# Redesigning a minibinder against [Ribosomal protein bS18]-alanine N-acetyltransferase

The target was [Ribosomal protein bS18]-alanine N-acetyltransferase from a Deltaproteobacteria bacterium.

Target sequence: MSEEDIDEVIRIERLSFPNPWRREFFERELKNPISYAFVEKIEERGRLRLAAYIVFWIVTDEAHILNIAVDPELRRQGLARRLLTMALAFMEDRGVEVVHLEVRRSNRAAINLYKRFGFEEVYIRENYYGNEDAIVMRLVFRYKSRVIP

Starting binder: DKLNKKLQAKLFVIILYLIFIISLSRFNLSESVKSIIRKAKEKFRELVSDYTHNGRNPEKLEESLERFYEEAKELFEEAIKALEEEEKEEEEER

Predicted complex (target, then binder):
């Protein structure tokens, strides 16, 4: 993700969430040394179109996925799976041992996707979204190497 | 824009405190230091969760980051004190 991507990221963000991140949040993430932001673009009639993005933090051996979204018009094409695959591989290469995220309790599709990657439900944050509980999910990588960045 | 830069700088300081504490896990240290490292990891998870959700309002974000700053600073000071205690114990054994 670069500054040129932010307009398209905001478009998807506003379509995806009832309380979307504002532009300044994405601008801060680009300058935050522990924040990583990946995008996926697709070719559509000779133009590149931003289709999905993920934002995550890494602090030594722990990571947290802050935000992931797919353009609603482009869902069910495996974009979230590919993006999550790349992000988790990057975290693993950086020596991350544990990954956390929050997901709406009602979002069965996202929960099932995360479970396929090996995330497990660990506890509930009551009313985290204001009108709904969040499930906190955790992935534990199993490998020998421990690298501190 | 000036407020956004101030919030970014404060967030960075909090992150530095937590990174230094958590990075101590590279060393074979006492259980008291390991306990402080576990607290720092928990604080990191709380920070990320709060920032992701409650940080959309600049006033709420500033208030939240001030609280996290004080808590992270406290943990850092505890870690330094615990390391100093380990150094004294090693000297007494020699």
């Amino acid at each position: 993700m670069s500054e040129e991507d932010i307009d398209e990221v905001i478009r998807i963000e506003r379509l995806s969430f009832p309380n979307p991140w504002r532009r300044e949040f994405f601008e801060r993430e680009l300058k935050n040394p522990i924040s990583y932001a990946f995008v996926e673009k697709i070719e559509e009639r000779g133009r590149l179109r931003l289709a999905a993005y993920i934002v995550f933090w890494i602090v030594t051996d722990e990571a947290h996925i802050l935000n992931i979204a797919v353009d609603p018009e482009l869902r069910r094409q495996g974009l979230a799976r590919r993006l999550l695959t790349m992000a988790l591989a990057f975290m693993e290469d950086r020596g991350v041992e544990v990954v956390h995220l929050e997901v709406r309790r009602s979002n069965r599709a996202a929960i099932n996707l995360y479970k396929r990657f090996g995330f497990e439900e660990v506890y509930i944050r009551e009313n985290y979204y204001g009108n709904e509980d969040a499930i906190v999910m955790r992935l534990v990588f199993r490998y020998k190497s421990r690298v501190i960045p | 824009d000036k407020l956004n830069k101030k919030l970014q700088a404060k967030l960075f300081v909090i992150i530095l405190y937590l990174i230094f504490i958590i990075s101590l896990s590279r060393f074979n240290l006492s259980e008291s230091v390991k306990s402080i490292i576990r607290k720092a990891k928990e604080k990191f998870r709380e920070l990320v969760s709060d920032y992701t959700h409650n940080g959309r309002n600049p006033e709420k974000l500033e208030e939240s980051l001030e609280r996290f700053y004080e808590e992270a600073k406290e943990l850092f000071e505890e870690a330094i004190k615990a390391l100093e205690e380990e150094e004294k114990e090693e000297e007494e054994e020699r």

All structures and binding outcomes here were computed, not measured.

## Asn4Gly/Leu11His

The Asn4Gly/Leu11His variant of the binder lost predicted affinity. In the binder's first helix, Asn4 had hydrogen-bonded to target Arg28, and Leu11 had rested against target Trp57. Glycine, lacking a side chain, made no steady contact, while the more polar histidine only grazed target Arg28 and Asn32. Either loss could have been responsible.

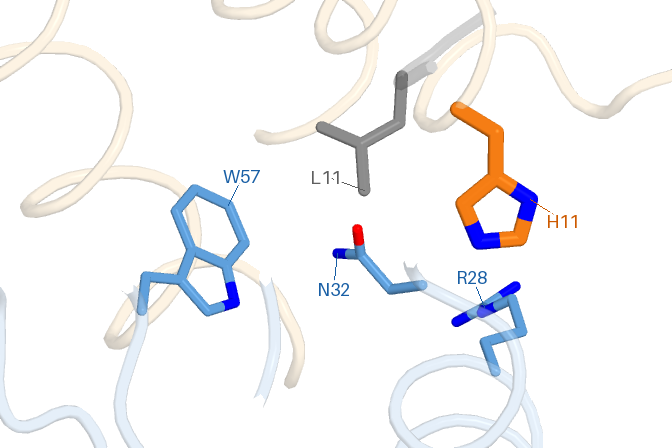
Leu11His near target Arg28, Asn32 and Trp57, with the old side chain gray, the new one orange and target residues blue. The close-ups each come from a single predicted structure, whose polar contacts are dashed; the text follows the consensus of the predictions, so the two can differ.

## Leu11Gln/Arg45Lys

Relative to the working design, still the starting sequence, Leu11Gln/Arg45Lys weakened the modelled association. Glutamine barely reached target Trp57. In the second helix, lysine lay against target His64 and His100 but lacked arginine's salt bridge to target Glu62, which binder Lys41 took up. The two replacements shared the result, so neither could be singled out.

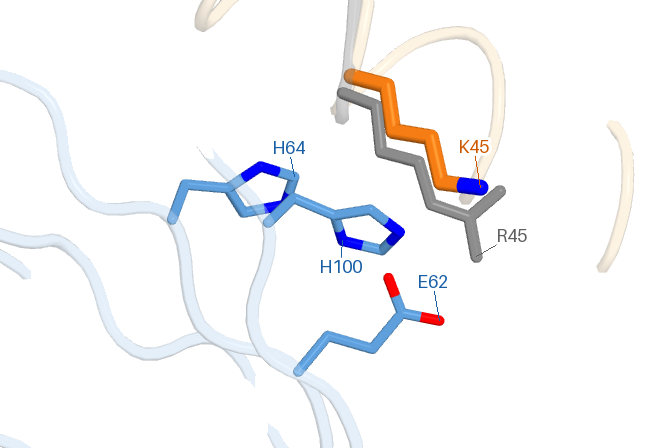
Arg45Lys with target Glu62, His64 and His100.

## Arg26Ile/Arg56Asn

One would expect the Arg26Ile/Arg56Asn variant to bind more tightly than the working design. Binder position 26 made no steady target contact before or after. In the loop following the second helix, Arg56 had hydrogen-bonded to the backbone of target Asn19. The shorter asparagine bonded instead to the backbone of target Pro20 and Arg22, staying against Trp21. This made position 56 the likelier contributor, though it was not tested alone. Both replacements entered the working design.

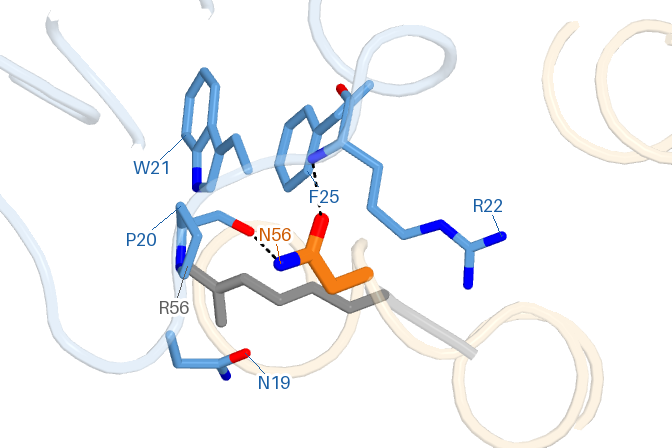
Arg56Asn with target Asn19, Pro20, Trp21, Arg22 and Phe25.

## Arg45Glu

From what the model said, Arg45Glu likely diminished binding. Glutamate still touched target His100, but it put a negative charge beside target Glu62, where arginine had formed a salt bridge. Exchanging attraction for repulsion probably explained the loss.

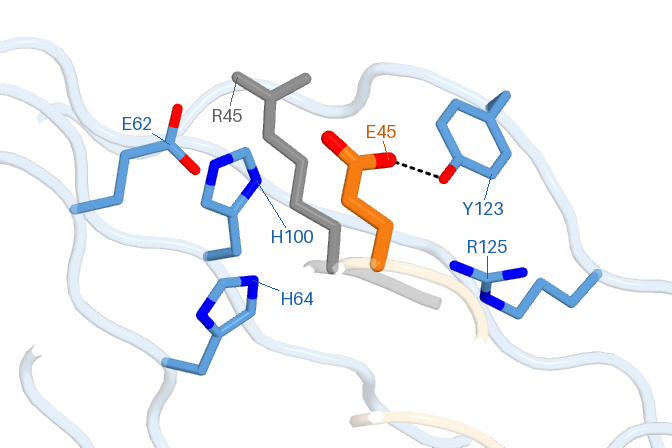
Arg45Glu with target Glu62, His64, His100, Tyr123 and Arg125.

## Asn56Leu

The Asn56Leu variant suffered a large drop in predicted affinity. Leucine resembles asparagine in size and lay against target Asn19, Pro20 and Trp21, but its side chain cannot form hydrogen bonds. The bonds to the backbone of target Pro20 and Arg22 disappeared, as did one from binder Gly55 to target Arg28. This target loop apparently needed a polar partner.

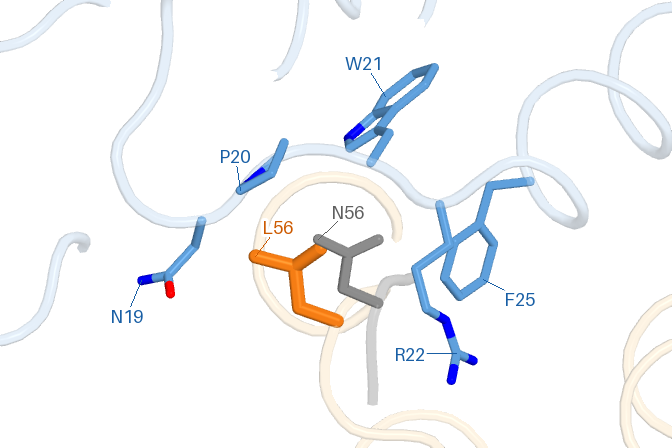
Asn56Leu with target Asn19, Pro20, Trp21, Arg22 and Phe25.

## Thr52Val

Relative to the working design, Thr52Val strengthened the computed association. Threonine, in the second helix, had only brushed target Trp21, Phe25, Leu66 and Tyr128. Valine, with a methyl in place of the hydroxyl, settled against Trp21 and Leu66, plausibly a better match for these nonpolar neighbors. Binder Gln8 also gained contact with target Arg28. Val52 was carried forward.

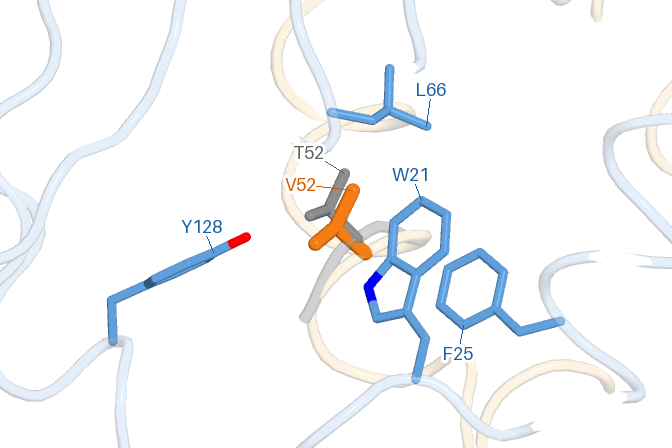
Thr52Val with target Trp21, Phe25, Leu66 and Tyr128.

## Val52Trp

One would expect the Val52Trp variant to bind far more weakly than the working design. The model could no longer place the binder reliably, so no new contacts could be read. The bulky indole probably did not fit where valine had met target Trp21 and Leu66.

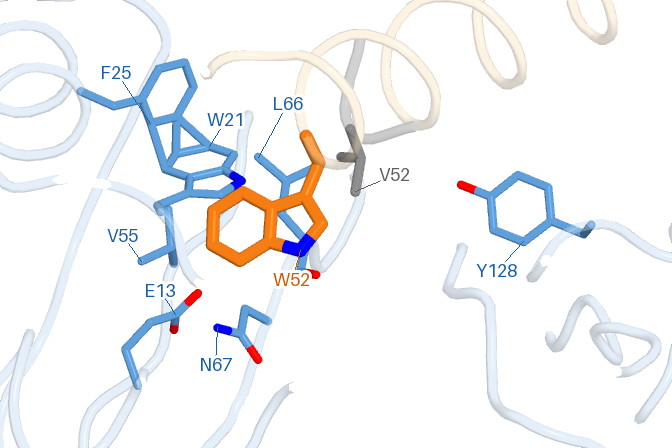
Val52Trp with target Glu13, Trp21, Phe25, Val55, Leu66, Asn67 and Tyr128.

## Leu47Pro/Tyr51His

According to the model, Leu47Pro/Tyr51His likely diminished binding greatly. Binder Leu47 had barely met target Trp57, whereas Tyr51 had contacted target Phe25, Trp57 and Leu66 and hydrogen-bonded to Arg28 and Glu29. The variant's position on the target was uncertain. Proline could have disrupted the second helix, the smaller histidine could have lost tyrosine's contacts, or both.

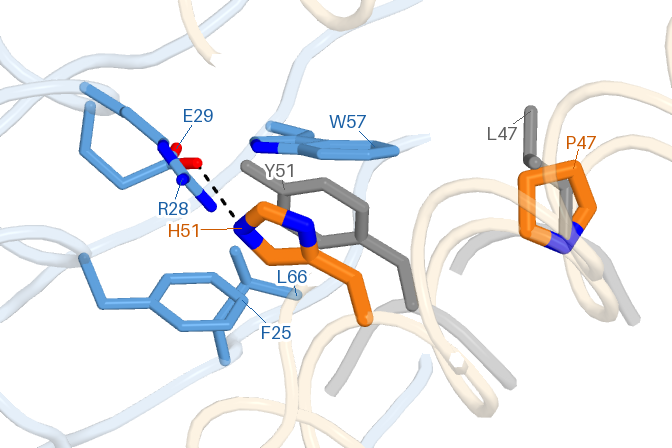
Leu47Pro/Tyr51His with target Phe25, Arg28, Glu29, Trp57 and Leu66.

## Lys43Asp

The Lys43Asp variant roughly kept its predicted affinity. Neither side chain at this second-helix position touched the target steadily, which probably explained why reversing the charge mattered so little. A new salt bridge between binder Glu46 and target Arg125 brought no evident benefit, and Lys43 stayed.

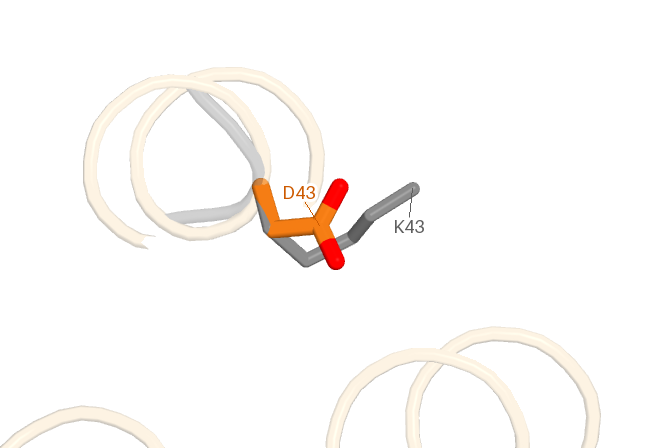
Lys43Asp, with no target residue close enough to be drawn.

## Arg45Lys/Leu47Val

Relative to the working design, Arg45Lys/Leu47Val sharply weakened the predicted association. Lysine again failed to bridge to target Glu62, and valine lost leucine's faint touch on target Trp57. Binder Ile15 and Ile19 also came away from target Val59 and Thr60. A positive charge alone seemed insufficient to preserve the salt bridge, but valine, which favors helices less than leucine, might have contributed to the drop.

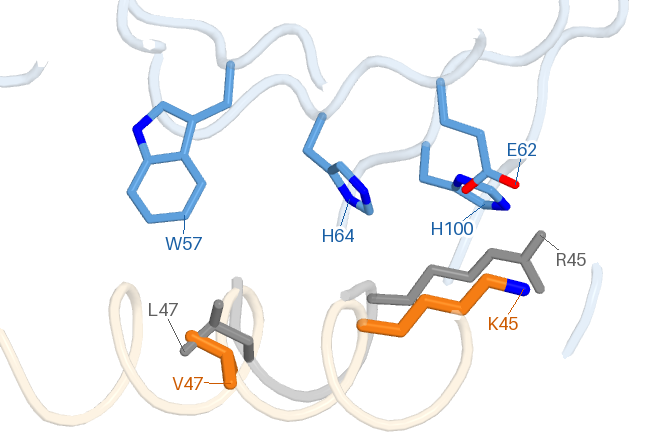
Arg45Lys/Leu47Val with target Trp57, Glu62, His64 and His100.

## Asn4Asp

One would expect the Asn4Asp variant to bind about as tightly as the working design. Aspartate gave up asparagine's hydrogen bond to target Arg28 and barely touched it, despite their opposite charges. That bond therefore seemed dispensable, though Asn4 was retained.

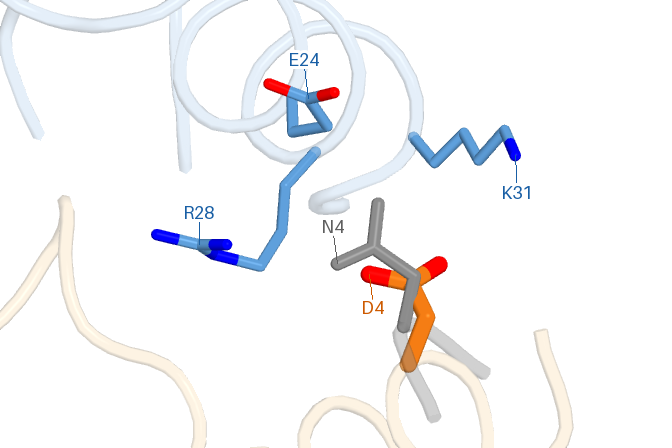
Asn4Asp with target Glu24, Arg28 and Lys31.

## Arg45Asn/Val52Met

From what the model said, Arg45Asn/Val52Met likely diminished binding by a wide margin. The short, neutral asparagine could not form the salt bridge to target Glu62. Methionine made a backbone hydrogen bond to target Trp21 and touched Leu66 and Glu102, but lost valine's packing against Trp21. Binder Val48 also left target Leu66. The missing charge and the longer side chain were both plausible causes.

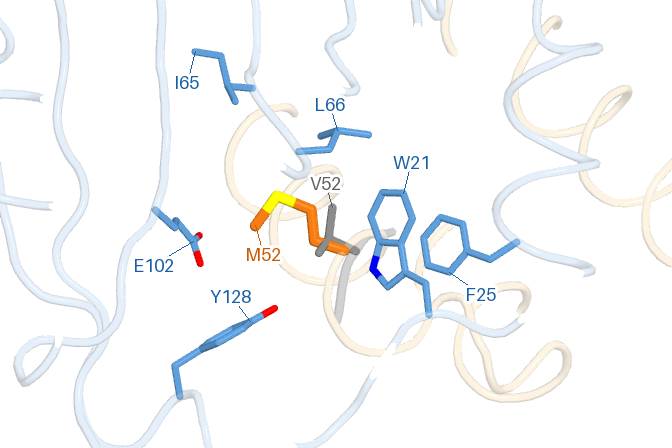
Val52Met with target Trp21, Phe25, Ile65, Leu66, Glu102 and Tyr128.

## Gln8Leu

The Gln8Leu variant gained predicted affinity. In the first helix, glutamine had touched target Arg28 and hydrogen-bonded to its backbone. Leucine gave up that bond but spread across target Arg28, Lys31 and Asn32, and binder Leu7 joined it against Arg28. Arginine and lysine have hydrocarbon stems beneath their charged tips, and covering these probably outweighed the lost bond. Leu8 joined the working design.

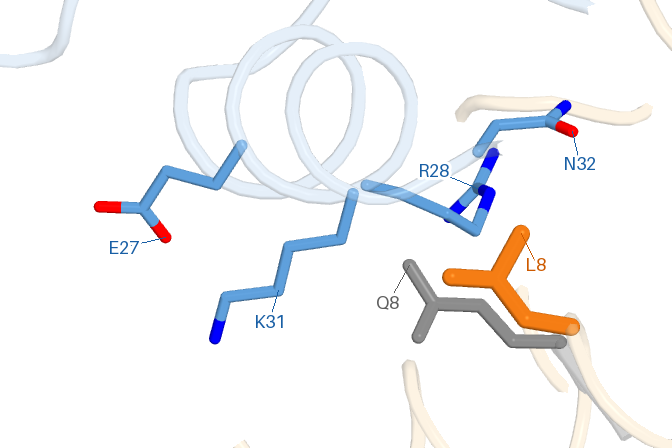
Gln8Leu with target Glu27, Arg28, Lys31 and Asn32.

## Ile22Tyr

Relative to the working design, Ile22Tyr weakened the modelled association. Both side chains met target Thr60, but with tyrosine, binder Phe12, Ile19 and Phe44 lost their respective contacts with target Pro33, Val59 and Glu62. The larger ring in the first helix may have disturbed the fit of both helices.

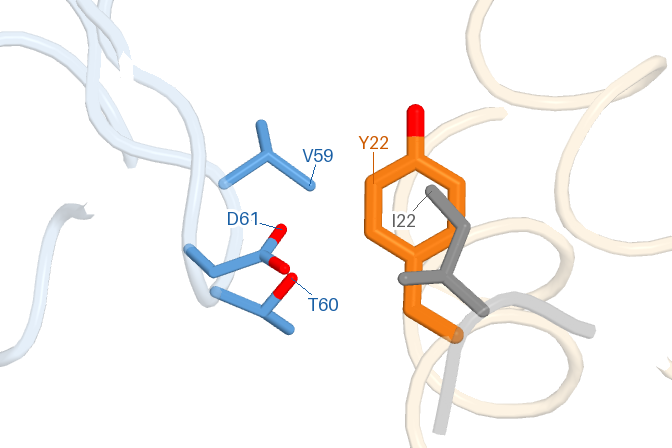
Ile22Tyr with target Val59, Thr60 and Asp61.

## Gly55Ala

One would expect the Gly55Ala variant to bind more weakly than the working design. At the end of the second helix, glycine had made a backbone hydrogen bond to target Arg28. Alanine touched target Trp21 and Phe25 instead, and binder Asn56 lost its packing against Trp21. Despite several new contacts, the added methyl may have hindered a close backbone approach.

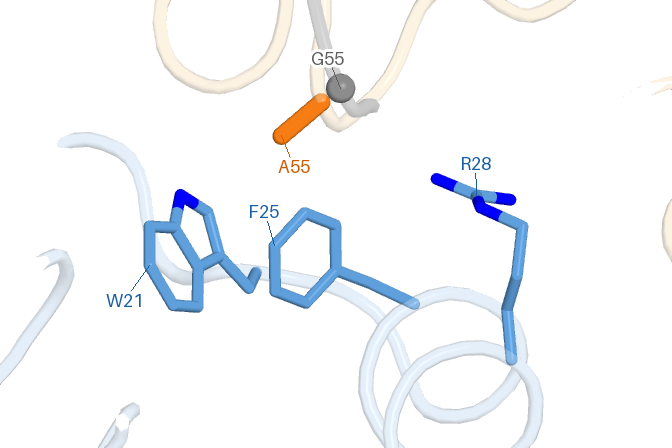
Gly55Ala with target Trp21, Phe25 and Arg28.

## Leu7Asp

According to the model, Leu7Asp likely diminished binding severely. Leucine, in the first helix, had lain against target Arg28, whereas aspartate barely reached it and formed no salt bridge. The binder shifted, and its Asn4 lost hydrogen bonds to target Glu24 and Arg28. Nonpolar cover apparently served better here than an opposite charge.

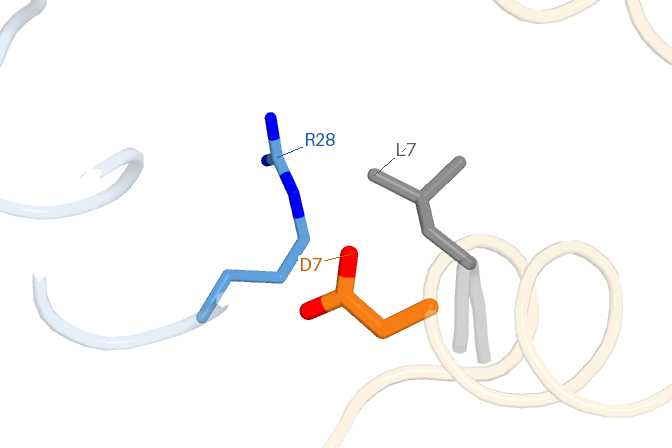
Leu7Asp with target Arg28.

## The resulting binder

The best design carried Gln8Leu/Arg26Ile/Thr52Val/Arg56Asn. It was predicted to bind far better than the starting binder, with a confidently modelled interface.

Final binder: DKLNKKLLAKLFVIILYLIFIISLSIFNLSESVKSIIRKAKEKFRELVSDYVHNGNNPEKLEESLERFYEEAKELFEEAIKALEEEEKEEEEER

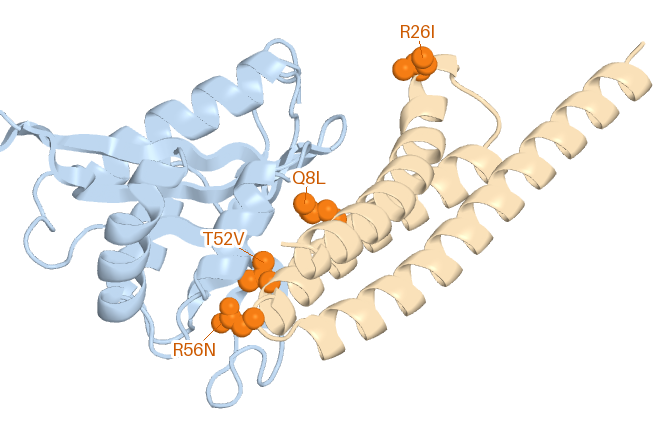
The whole final complex, with the target pale blue, the binder pale orange and side chains differing from the start as orange spheres.

## What the target wants from a binder

Along the binder's first helix, the predictions favored nonpolar side chains: Leu7 and Leu8 over target Arg28, Leu11 on target Trp57, and Phe12, Ile15, Ile19 and Ile22 along target Pro33, Ile34, Val59 and Thr60. In the second helix, binder Phe44, Val48 and Tyr51 covered the surface around target Val59, Trp57 and Leu66, and position 52 did best with compact, nonpolar valine. Several of these residues were never varied, so their roles rested on modelled contacts alone.

The favored polar residues had specific partners: binder Arg45 with target Glu62, Gly55 with target Arg28, and Asn56 with the backbone of target Pro20 and Arg22. Binder Lys41, Ser49 and His53, all untested, added links to target Asp61, Glu102 and Tyr128, respectively.

The predictions argued against acidic residues at binder positions 7 and 45, bulky rings at 22 and 52, even a methyl at 55, and leucine at 56. Aspartate at 4 or 43 was tolerated but offered no predicted gain.